The target is a bacterial class I SAM-dependent methyltransferase.

Target sequence: MFKSILDAVMERRAGQLMEQVGSWLPTEGPVLDLGSGTGHLSARLERELRLEVVTADVSDLHVVGRPPVVIADGVLPFENETFSAALLFFMLAYPNDPAGVLSEAARVTRGPIIVVQSLHSGRFGYAWLRVREFVWTIVAFHVSKLLGYVPPQAEFTMHTRRFFTTWTLQREVASAGLRIRSRRERSVLPGRALVVAGWMLERDD

Starting nanobody, numbered sequentially along the chain: QVQLVESGGGLVQAGGSLRLSCAASGFTYDPVLTAWYRQAPGKEREWVAAIFTLGGTTKYADSVKGRFTISRDNAKNTVYLQMNSLKPEDTAVYYCYVVSTEPYWGQGTQVTVSA

Modelled complex:
Amino acid sequence: MFKSILDAVMERRAGQLMEQVGSWLPTEGPVLDLGSGTGHLSARLERELRLEVVTADVSDLHVVGRPPVVIADGVLPFENETFSAALLFFMLAYPNDPAGVLSEAARVTRGPIIVVQSLHSGRFGYAWLRVREFVWTIVAFHVSKLLGYVPPQAEFTMHTRRFFTTWTLQREVASAGLRIRSRRERSVLPGRALVVAGWMLERDD
Amino acid sequence: QVQLVESGGGLVQAGGSLRLSCAASGFTYDPVLTAWYRQAPGKEREWVAAIFTLGGTTKYADSVKGRFTISRDNAKNTVYLQMNSLKPEDTAVYYCYVVSTEPYWGQGTQVTVSA
């Protein structure tokens, strides 16, 4: 029951991401899914687009597919320019050094770096993100304990370090030596108090 | 336990060929990537070639393109490096490098190319 609901939610999210940024994906892999979480996006990319996707994360949170390459000390175990693209979906809120993560993604990638991230403006969007994080942490943790399952998202939510505005994410991108080539943003709250931003990044010459 | 067994190194004359093997065992999940690195005396370890498991995509360092071929036998979980037209500057210890959930290094095998 709970796993089936999780699968449905994650499949819907993967579908929304594919709709928003899927046309930016290369025709050939290998593609890096950095911060792969439950694995639903990567599984969908492999299934529907026949792309070879390598998943990586700081811990094994996979629900579908195979376990990720586990990242130690912020360094990916790959040579420069190994991947045709890198995907950083909803993961930059967690590391101590988002610019460092972006730099490492850029190091191992010869093509575009595609970031998807929630961006807020003003206190209303910020408050919404804080309430959502709190509710997810409380509900998911207690329900999982009763069912004998600790959901990976609850563990990550307990370590959320920041929420981004457009300006703060632009700062991290610039610090990593990257620039925004294209944007696709989807409003989630009225007045764009919260958007889901898809940014295609490239090395800044 | 994860084990990488490298073999096929040795002494060969310039212009000759060798085939290195890296047999991997003890992995719960198949590797995502296998690569070869080499290190000549007094030099830094350098990347030579790589192969991805699922798609079979191969990549080569410029210094070995057209001479070296990396391949994988999925049934034996073994990766090969066919080295043709060997030159004295190819003399090095060759290391197998395998990434599954973590990276692993082999012990190395010596390749010596005499003039």
């Amino acid at each position: 029951m709970f796993k089936s609901i999780l699968d449905a939610v994650m499949e819907r999210r993967a579908g929304q991401l594919m709709e928003q940024v899927g046309s930016w994906l290369p025709t050939e892999g290998p593609v890096l899914d950095l911060g792969s979480g439950t694995g639903h996006l990567s599984a969908r990319l492999e299934r529907e687009l026949r792309l070879e996707v390598v998943t990586a994360d700081v811990s094994d949170l996979h629900v579908v597919g195979r376990p990720p390459v586990v990242i130690a000390d912020g360094v990916l175990p790959f040579e420069n320019e190994t991947f045709s693209a890198a995907l950083l979906f909803f993961m930059l809120a967690y590391p101590n050094d988002p610019a460092g993560v972006l730099s490492e993604a850029a190091r191992v990638t010869r093509g575009p770096i595609i970031v998807v991230q929630s961006l807020h403006s003003g206190r209303f969007g910020y408050a919404w993100l804080r309430v959502r994080e709190f509710v997810w942490t409380i509900v998911a943790f207690h329900v999982s304990k009763l069912l004998g399952y600790v959901p990976p998202q609850a563990e990550f939510t307990m370590h959320t370090r920041r929420f981004f505005t457009t300006w703060t994410l632009q700062r991290e991108v610039a610090s990593a030596g990257l620039r925004i080539r294209s944007r696709r943003e989807r409003s989630v709250l009225p007045g764009r108090a919260l958007v889901v931003a898809g940014w295609m990044l490239e090395r800044d010459d | 336990q994860v084990q990488l067994v490298e073999s096929g190194g040795g002494l060969v004359q310039a212009g000759g060929s060798l085939r290195l093997s890296c047999a991997a065992s003890g992995f719960t999940y198949d590797p995502v990537l296998t690569a070869w690195y080499r290190q000549a005396p007094g030099k830094e370890r350098e990347w030579v070639a790589a192969i991805f498991t699922l798609g079979g995509t191969t990549k080569y360092a410029d210094s070995v393109k057209g001479r070296f071929t990396i391949s994988r036998d999925n049934a034996k979980n073994t990766v090969y490096l066919q080295m043709n037209s060997l030159k004295p500057e190819d003399t090095a210890v060759y290391y197998c490098y395998v990434v599954s959930t973590e990276p692993y290094w082999g012990q190395g095998t010596q390749v010596t190319v005499s003039a």

All structures and outcomes here come from prediction rather than measurement.

The first mutant carries L54R, and its predicted affinity stands far below that of the starting sequence. In the binder's CDR2 loop, L54 rests against target E52 and hydrogen-bonds to it through the backbone. Arginine might seem a natural partner for a glutamate, but the mutant cannot be placed reliably on the target, so there are no new contacts to explain the loss.

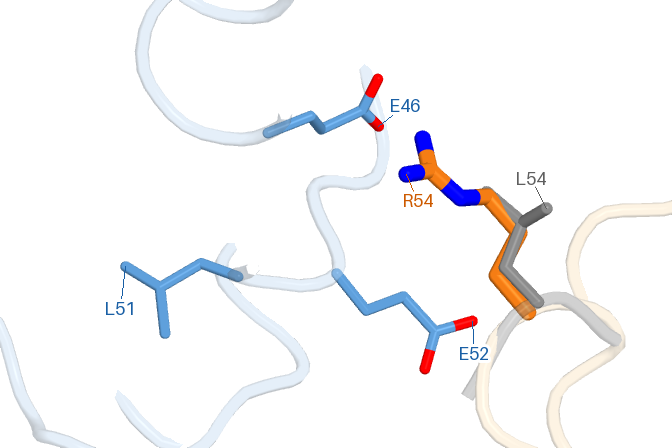
L54R overlaid on the earlier pose near target E46, L51 and E52, with the old side chain gray, the new one orange and target residues blue. Here and below, any dashes link polar atoms that lie close in one sampled model; the text counts only contacts that most of the models share.

For binding to the target, F52Q is predicted to be severely detrimental. Binder F52, also in CDR2, nestles among target P30, E52, V54, T82 and F83, whereas the glutamine mutant finds no convincing binding mode. A flexible polar amide is probably a poor replacement for an aromatic ring in this largely nonpolar patch.

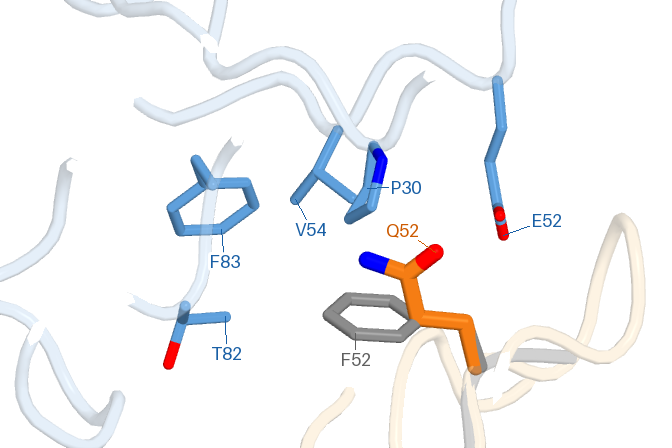
F52Q overlaid on the earlier pose, among target P30, E52, V54, T82 and F83.

With L33Y in place, predicted binding rises. This CDR1 position lies against target F78 both before and after the substitution, so the gain may come from a better fit against the same aromatic partner. The mutant becomes the parent sequence, the best design so far and the basis for further changes.

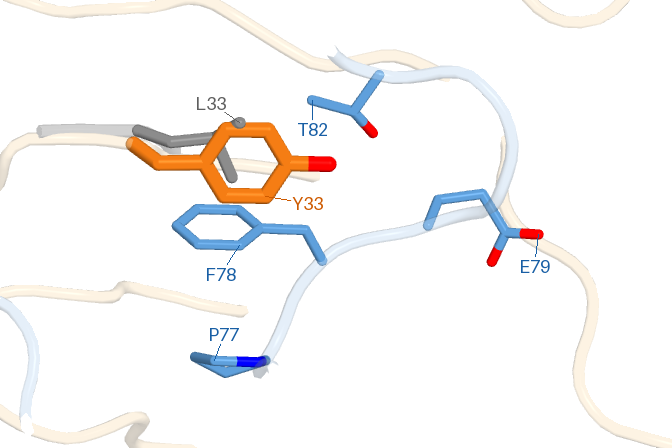
L33Y beside target P77, F78, E79 and T82.

S100D seems neutral for modelled binding. Serine and aspartate at this CDR3 position both only graze target R66 and V69, and the new negative charge forms no salt bridge. Elsewhere, binder Y37 gains packing against target E79 while binder Y97 loses its packing against target P77. The substitution is not kept.

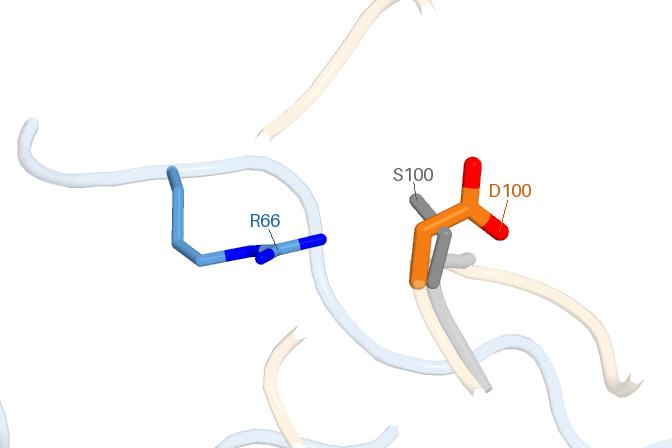
S100D near target R66.

Modelling suggests that with Y29I, T57M and P103R together, the binder loses much of its affinity. Each original residue leans on a target proline: Y29 in CDR1 on P67, T57 in CDR2 on P30, and P103 in CDR3 on P77. The mutant has no dependable pose. Disturbed proline packing is a plausible cause, but no single substitution can be blamed.

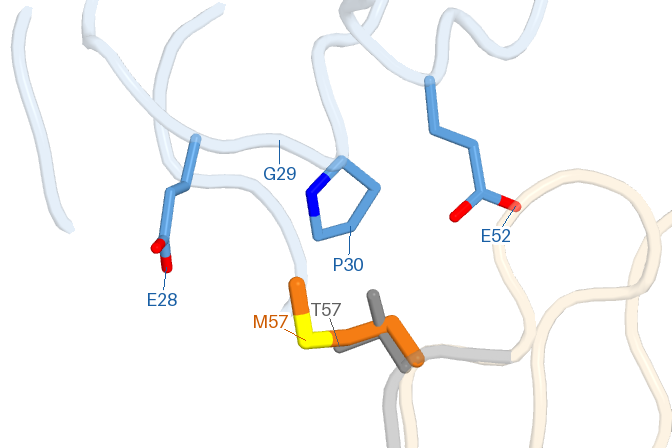
T57M near target E28, G29, P30 and E52.

If Y33F is introduced, binding is expected to weaken. Phenylalanine still contacts target F78 and differs from tyrosine only in lacking the hydroxyl. That group therefore appears useful, although the contacts do not reveal why.

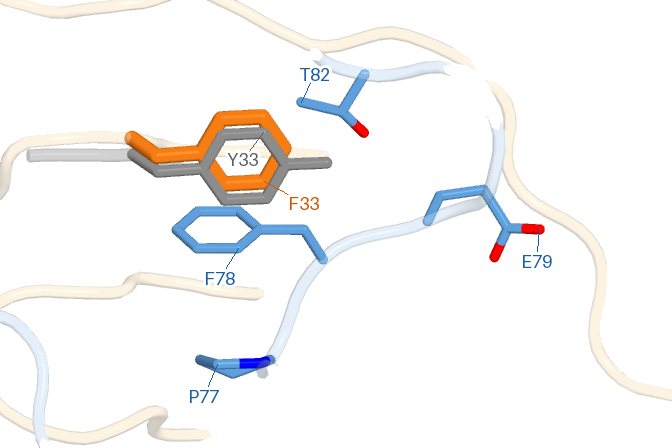
Y33F beside target P77, F78, E79 and T82.

Computed affinity after T101S stands below that of the parent sequence. In CDR3, T101 forms a backbone-to-backbone hydrogen bond with target V70 and presses against target P67. Serine keeps the bond but loses the proline contact, suggesting that threonine's extra methyl group supplies worthwhile packing.

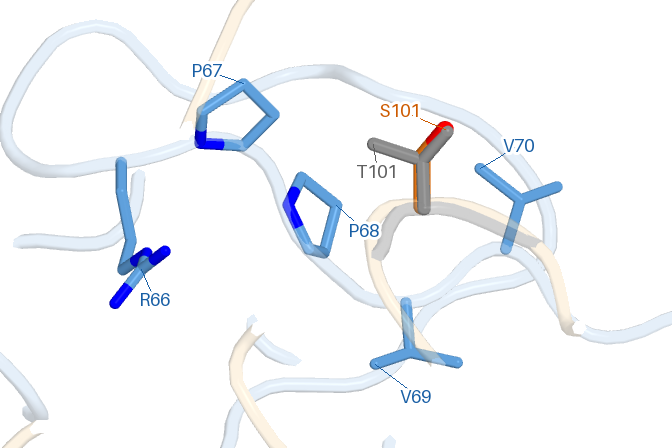
T101S alongside target R66, P67, P68, V69 and V70.

The combination of F52I, V99W and S100Y is strongly detrimental to predicted binding. It removes the binder's F52 ring and enlarges two CDR3 residues: V99, which sits against target V69, P77 and F78, and the more peripheral S100. No credible complex emerges. Lost packing in one loop or crowding in the other could be responsible.

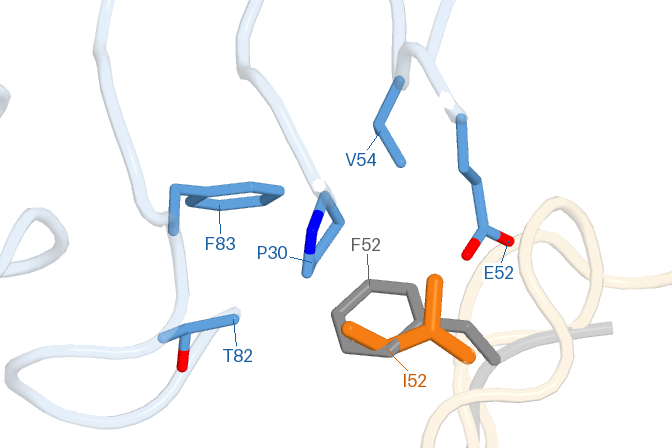
F52I overlaid on the earlier pose, among target P30, E52, V54, T82 and F83.

With L54H in place, modelled binding stays about level. Histidine preserves the backbone hydrogen bond to target E52 but gives up leucine's packing there, and binder Y97 loses its packing against target P77. Leucine's side chain thus seems dispensable, though the parent sequence stays unchanged.

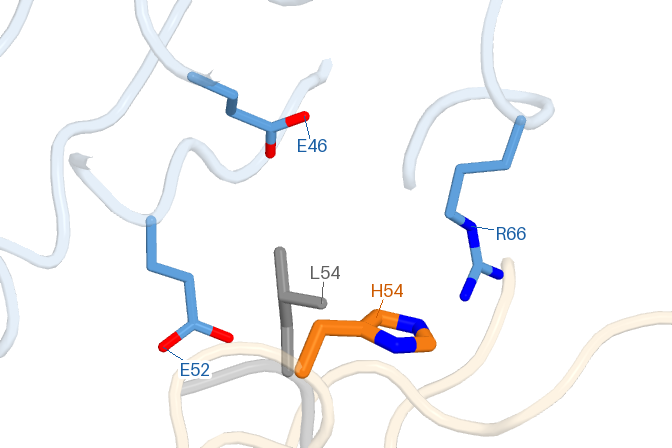
L54H near target E46, E52 and R66.

L54R, now made in the parent sequence containing Y33, seems to help predicted binding. Arginine retains both the packing and the backbone hydrogen bond with target E52, and adds a salt bridge to E46 on a target helix. That charge pair plausibly supplies the gain, and R54 is carried forward. Notice that the same substitution fares very badly when binder position 33 is leucine. The contacts do not explain this difference, but it warns against judging a substitution from one background.

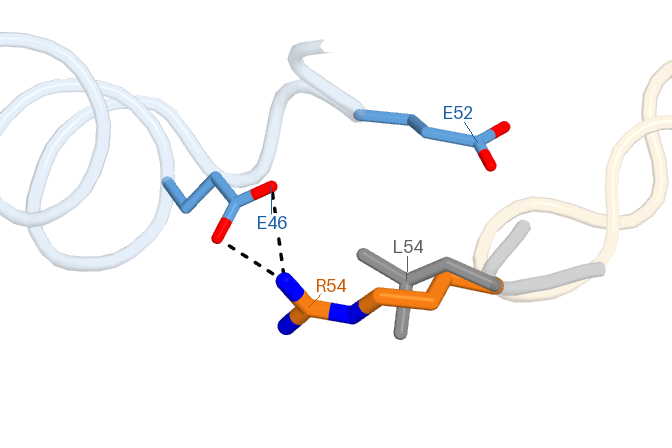
L54R near target E46 and E52.

Modelling suggests that with G55Y, S100D and E102R, the binder gains affinity. In CDR2, G55 offers only a backbone hydrogen bond to target E52, whereas tyrosine spreads across target R50, L51 and E52, and binder T53 now makes a backbone bond to that glutamate. Binder R54 adds packing against target E46, and binder K59 replaces T57 against target P30.

In CDR3, D100 loses the hydrogen bond that S100 makes to target R66 in this parent sequence, and position 102 has no lasting target contact with either charge. The tyrosine's added surface is an appealing explanation, but no mutant isolates it. All three substitutions join the parent sequence.

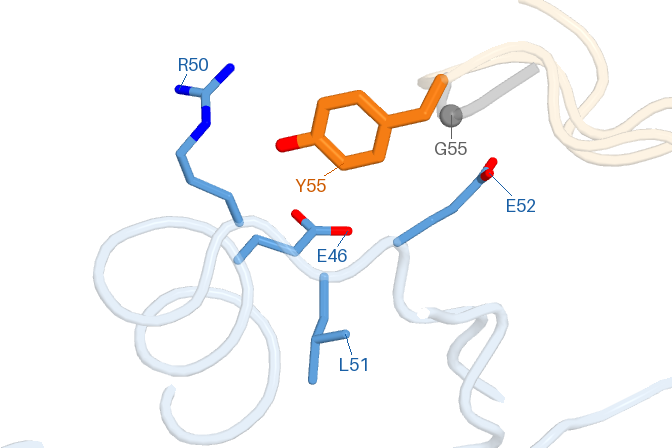
G55Y beside target E46, R50, L51 and E52.

If Y97N is introduced, binding is predicted to weaken. Y97 in CDR3 both lies against target P77 and hydrogen-bonds to its backbone. Asparagine makes no persistent contact, presumably because it is too short to span the gap.

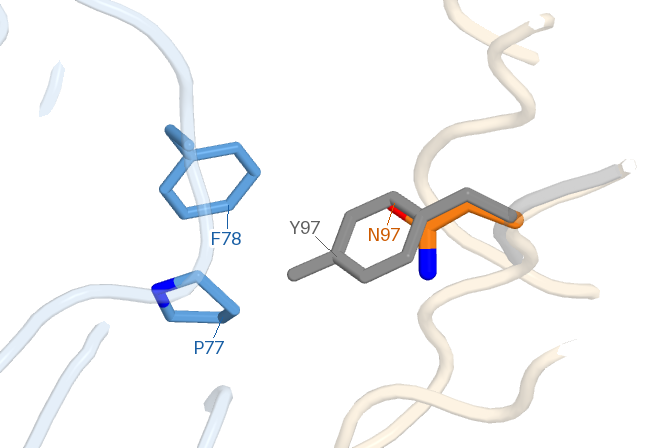
Y97N near target P77 and F78.

Predicted affinity after Y97E also stands below that of the parent sequence. Glutamate merely brushes target P77, and the backbone bond from binder T53 to target E52 disappears. A carboxylate has no ring to pack and cannot donate a hydrogen bond to a backbone carbonyl, which may explain why it cannot stand in for tyrosine.

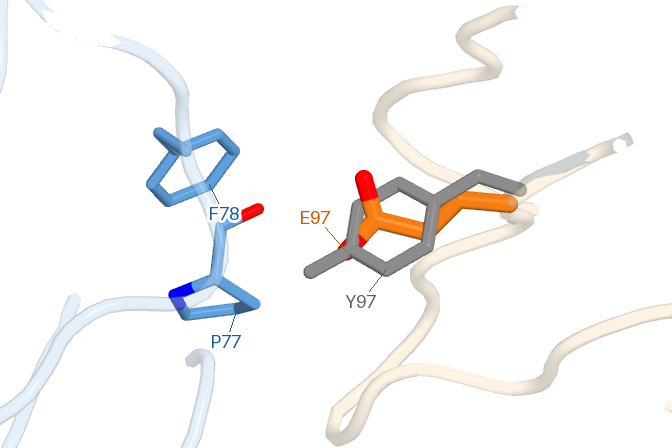
Y97E near target P77 and F78.

Together, V32L, R54N and T101Y are detrimental to computed binding. In CDR1, L32 keeps valine's contact with target R66 and also reaches target V54 and F78. However, binder N54 loses the salt bridge and packing with target E46, and binder Y101 loses packing against target P67 and P68 while keeping the backbone bond to V70. Binder T53 also lets go of target E52. These losses apparently outweigh the added contacts, though their shares cannot be separated.

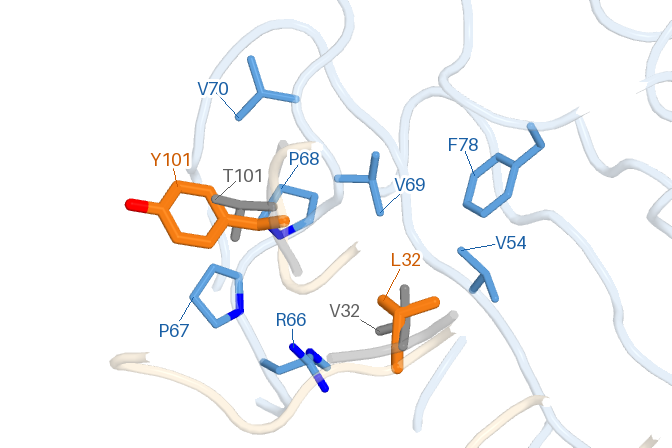
T101Y and V32L with target V54, R66, P67, P68, V69, V70 and F78.

With V32L alone in place, predicted binding stays roughly level. Leucine again adds target V54 and F78 to its contacts. Meanwhile, binder T53 loses its bond to target E52, and binder K59 trades packing against target P30 for a hydrogen bond to the backbone of target E81. This points to R54N, T101Y or both as the likely source of the previous loss. The parent sequence keeps V32.

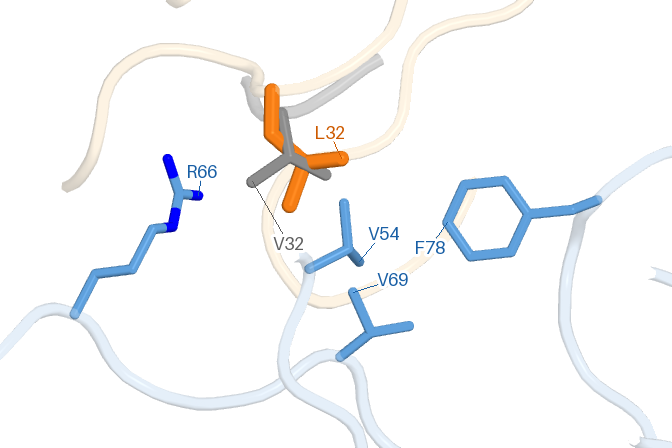
V32L among target V54, R66, V69 and F78.

The combination of Y33W, F52I and T53S seems to hurt modelled binding badly. Binder W33 extends from target F78 to E79 and T82, and binder S53 touches and hydrogen-bonds to target E52. Yet binder I52 holds only target P30 and T82, abandoning E52, V54 and F83. Binder R54 loses its packing with target E46 and its backbone bond to target E52, while binder V32 shifts from target R66 to V54 and F78. An underfilled site at binder position 52 would fit the earlier results, but isoleucine is never tested alone.

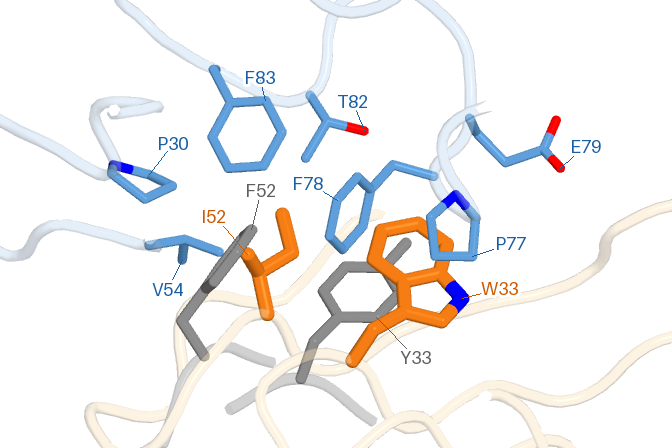
F52I and Y33W among target P30, V54, P77, F78, E79, T82 and F83.

Modelling suggests that with F52M, the binder loses a great deal of affinity. It adopts a different pose, in which methionine contacts target D60, P67 and V70 and forms a backbone-to-backbone hydrogen bond with V70. None of phenylalanine's partners is retained, so hydrophobicity alone seems insufficient to hold the original site. The parent sequence keeps F52.

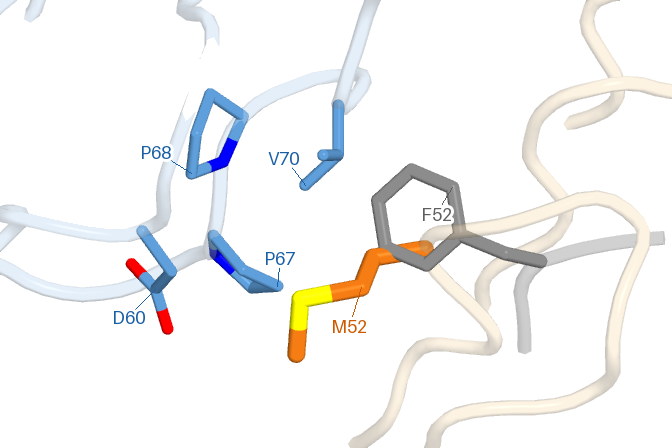
F52M with the old binder overlaid on the new pose, near target D60, P67, P68 and V70.

The best design carries L33Y, L54R, G55Y, S100D and E102R. It is predicted to bind far better than the starting nanobody, and its interface is modelled with confidence.

Final sequence: QVQLVESGGGLVQAGGSLRLSCAASGFTYDPVYTAWYRQAPGKEREWVAAIFTRYGTTKYADSVKGRFTISRDNAKNTVYLQMNSLKPEDTAVYYCYVVDTRPYWGQGTQVTVSA

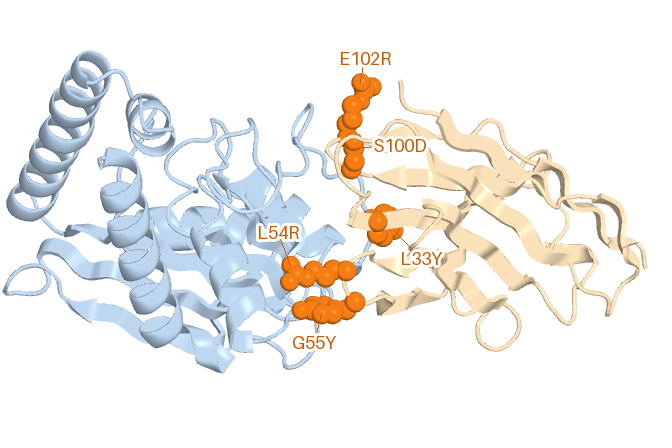
The final complex, with the target pale blue, the binder pale orange and the side chains that differ from the start as orange spheres.

Against this target, the predictions favor above all a phenylalanine at binder position 52, covering target P30, E52, V54, T82 and F83. They favor tyrosine at binder position 33 against target F78, and at position 97, where it both packs and hydrogen-bonds with target P77. Threonine suits binder position 101, adding contact with target P67 and P68 to a backbone bond with V70. With Y33 present, arginine is preferred at binder position 54, within reach of target E46. Tyrosine at binder position 55, across target R50, L51 and E52, is supported only together with D100 and R102.

The predictions are largely indifferent to V32L or S100D alone. They disfavor replacing the binder's F52 with glutamine or methionine, removing the Y33 hydroxyl or the T101 methyl, and exchanging Y97 for a shorter polar or acidic side chain.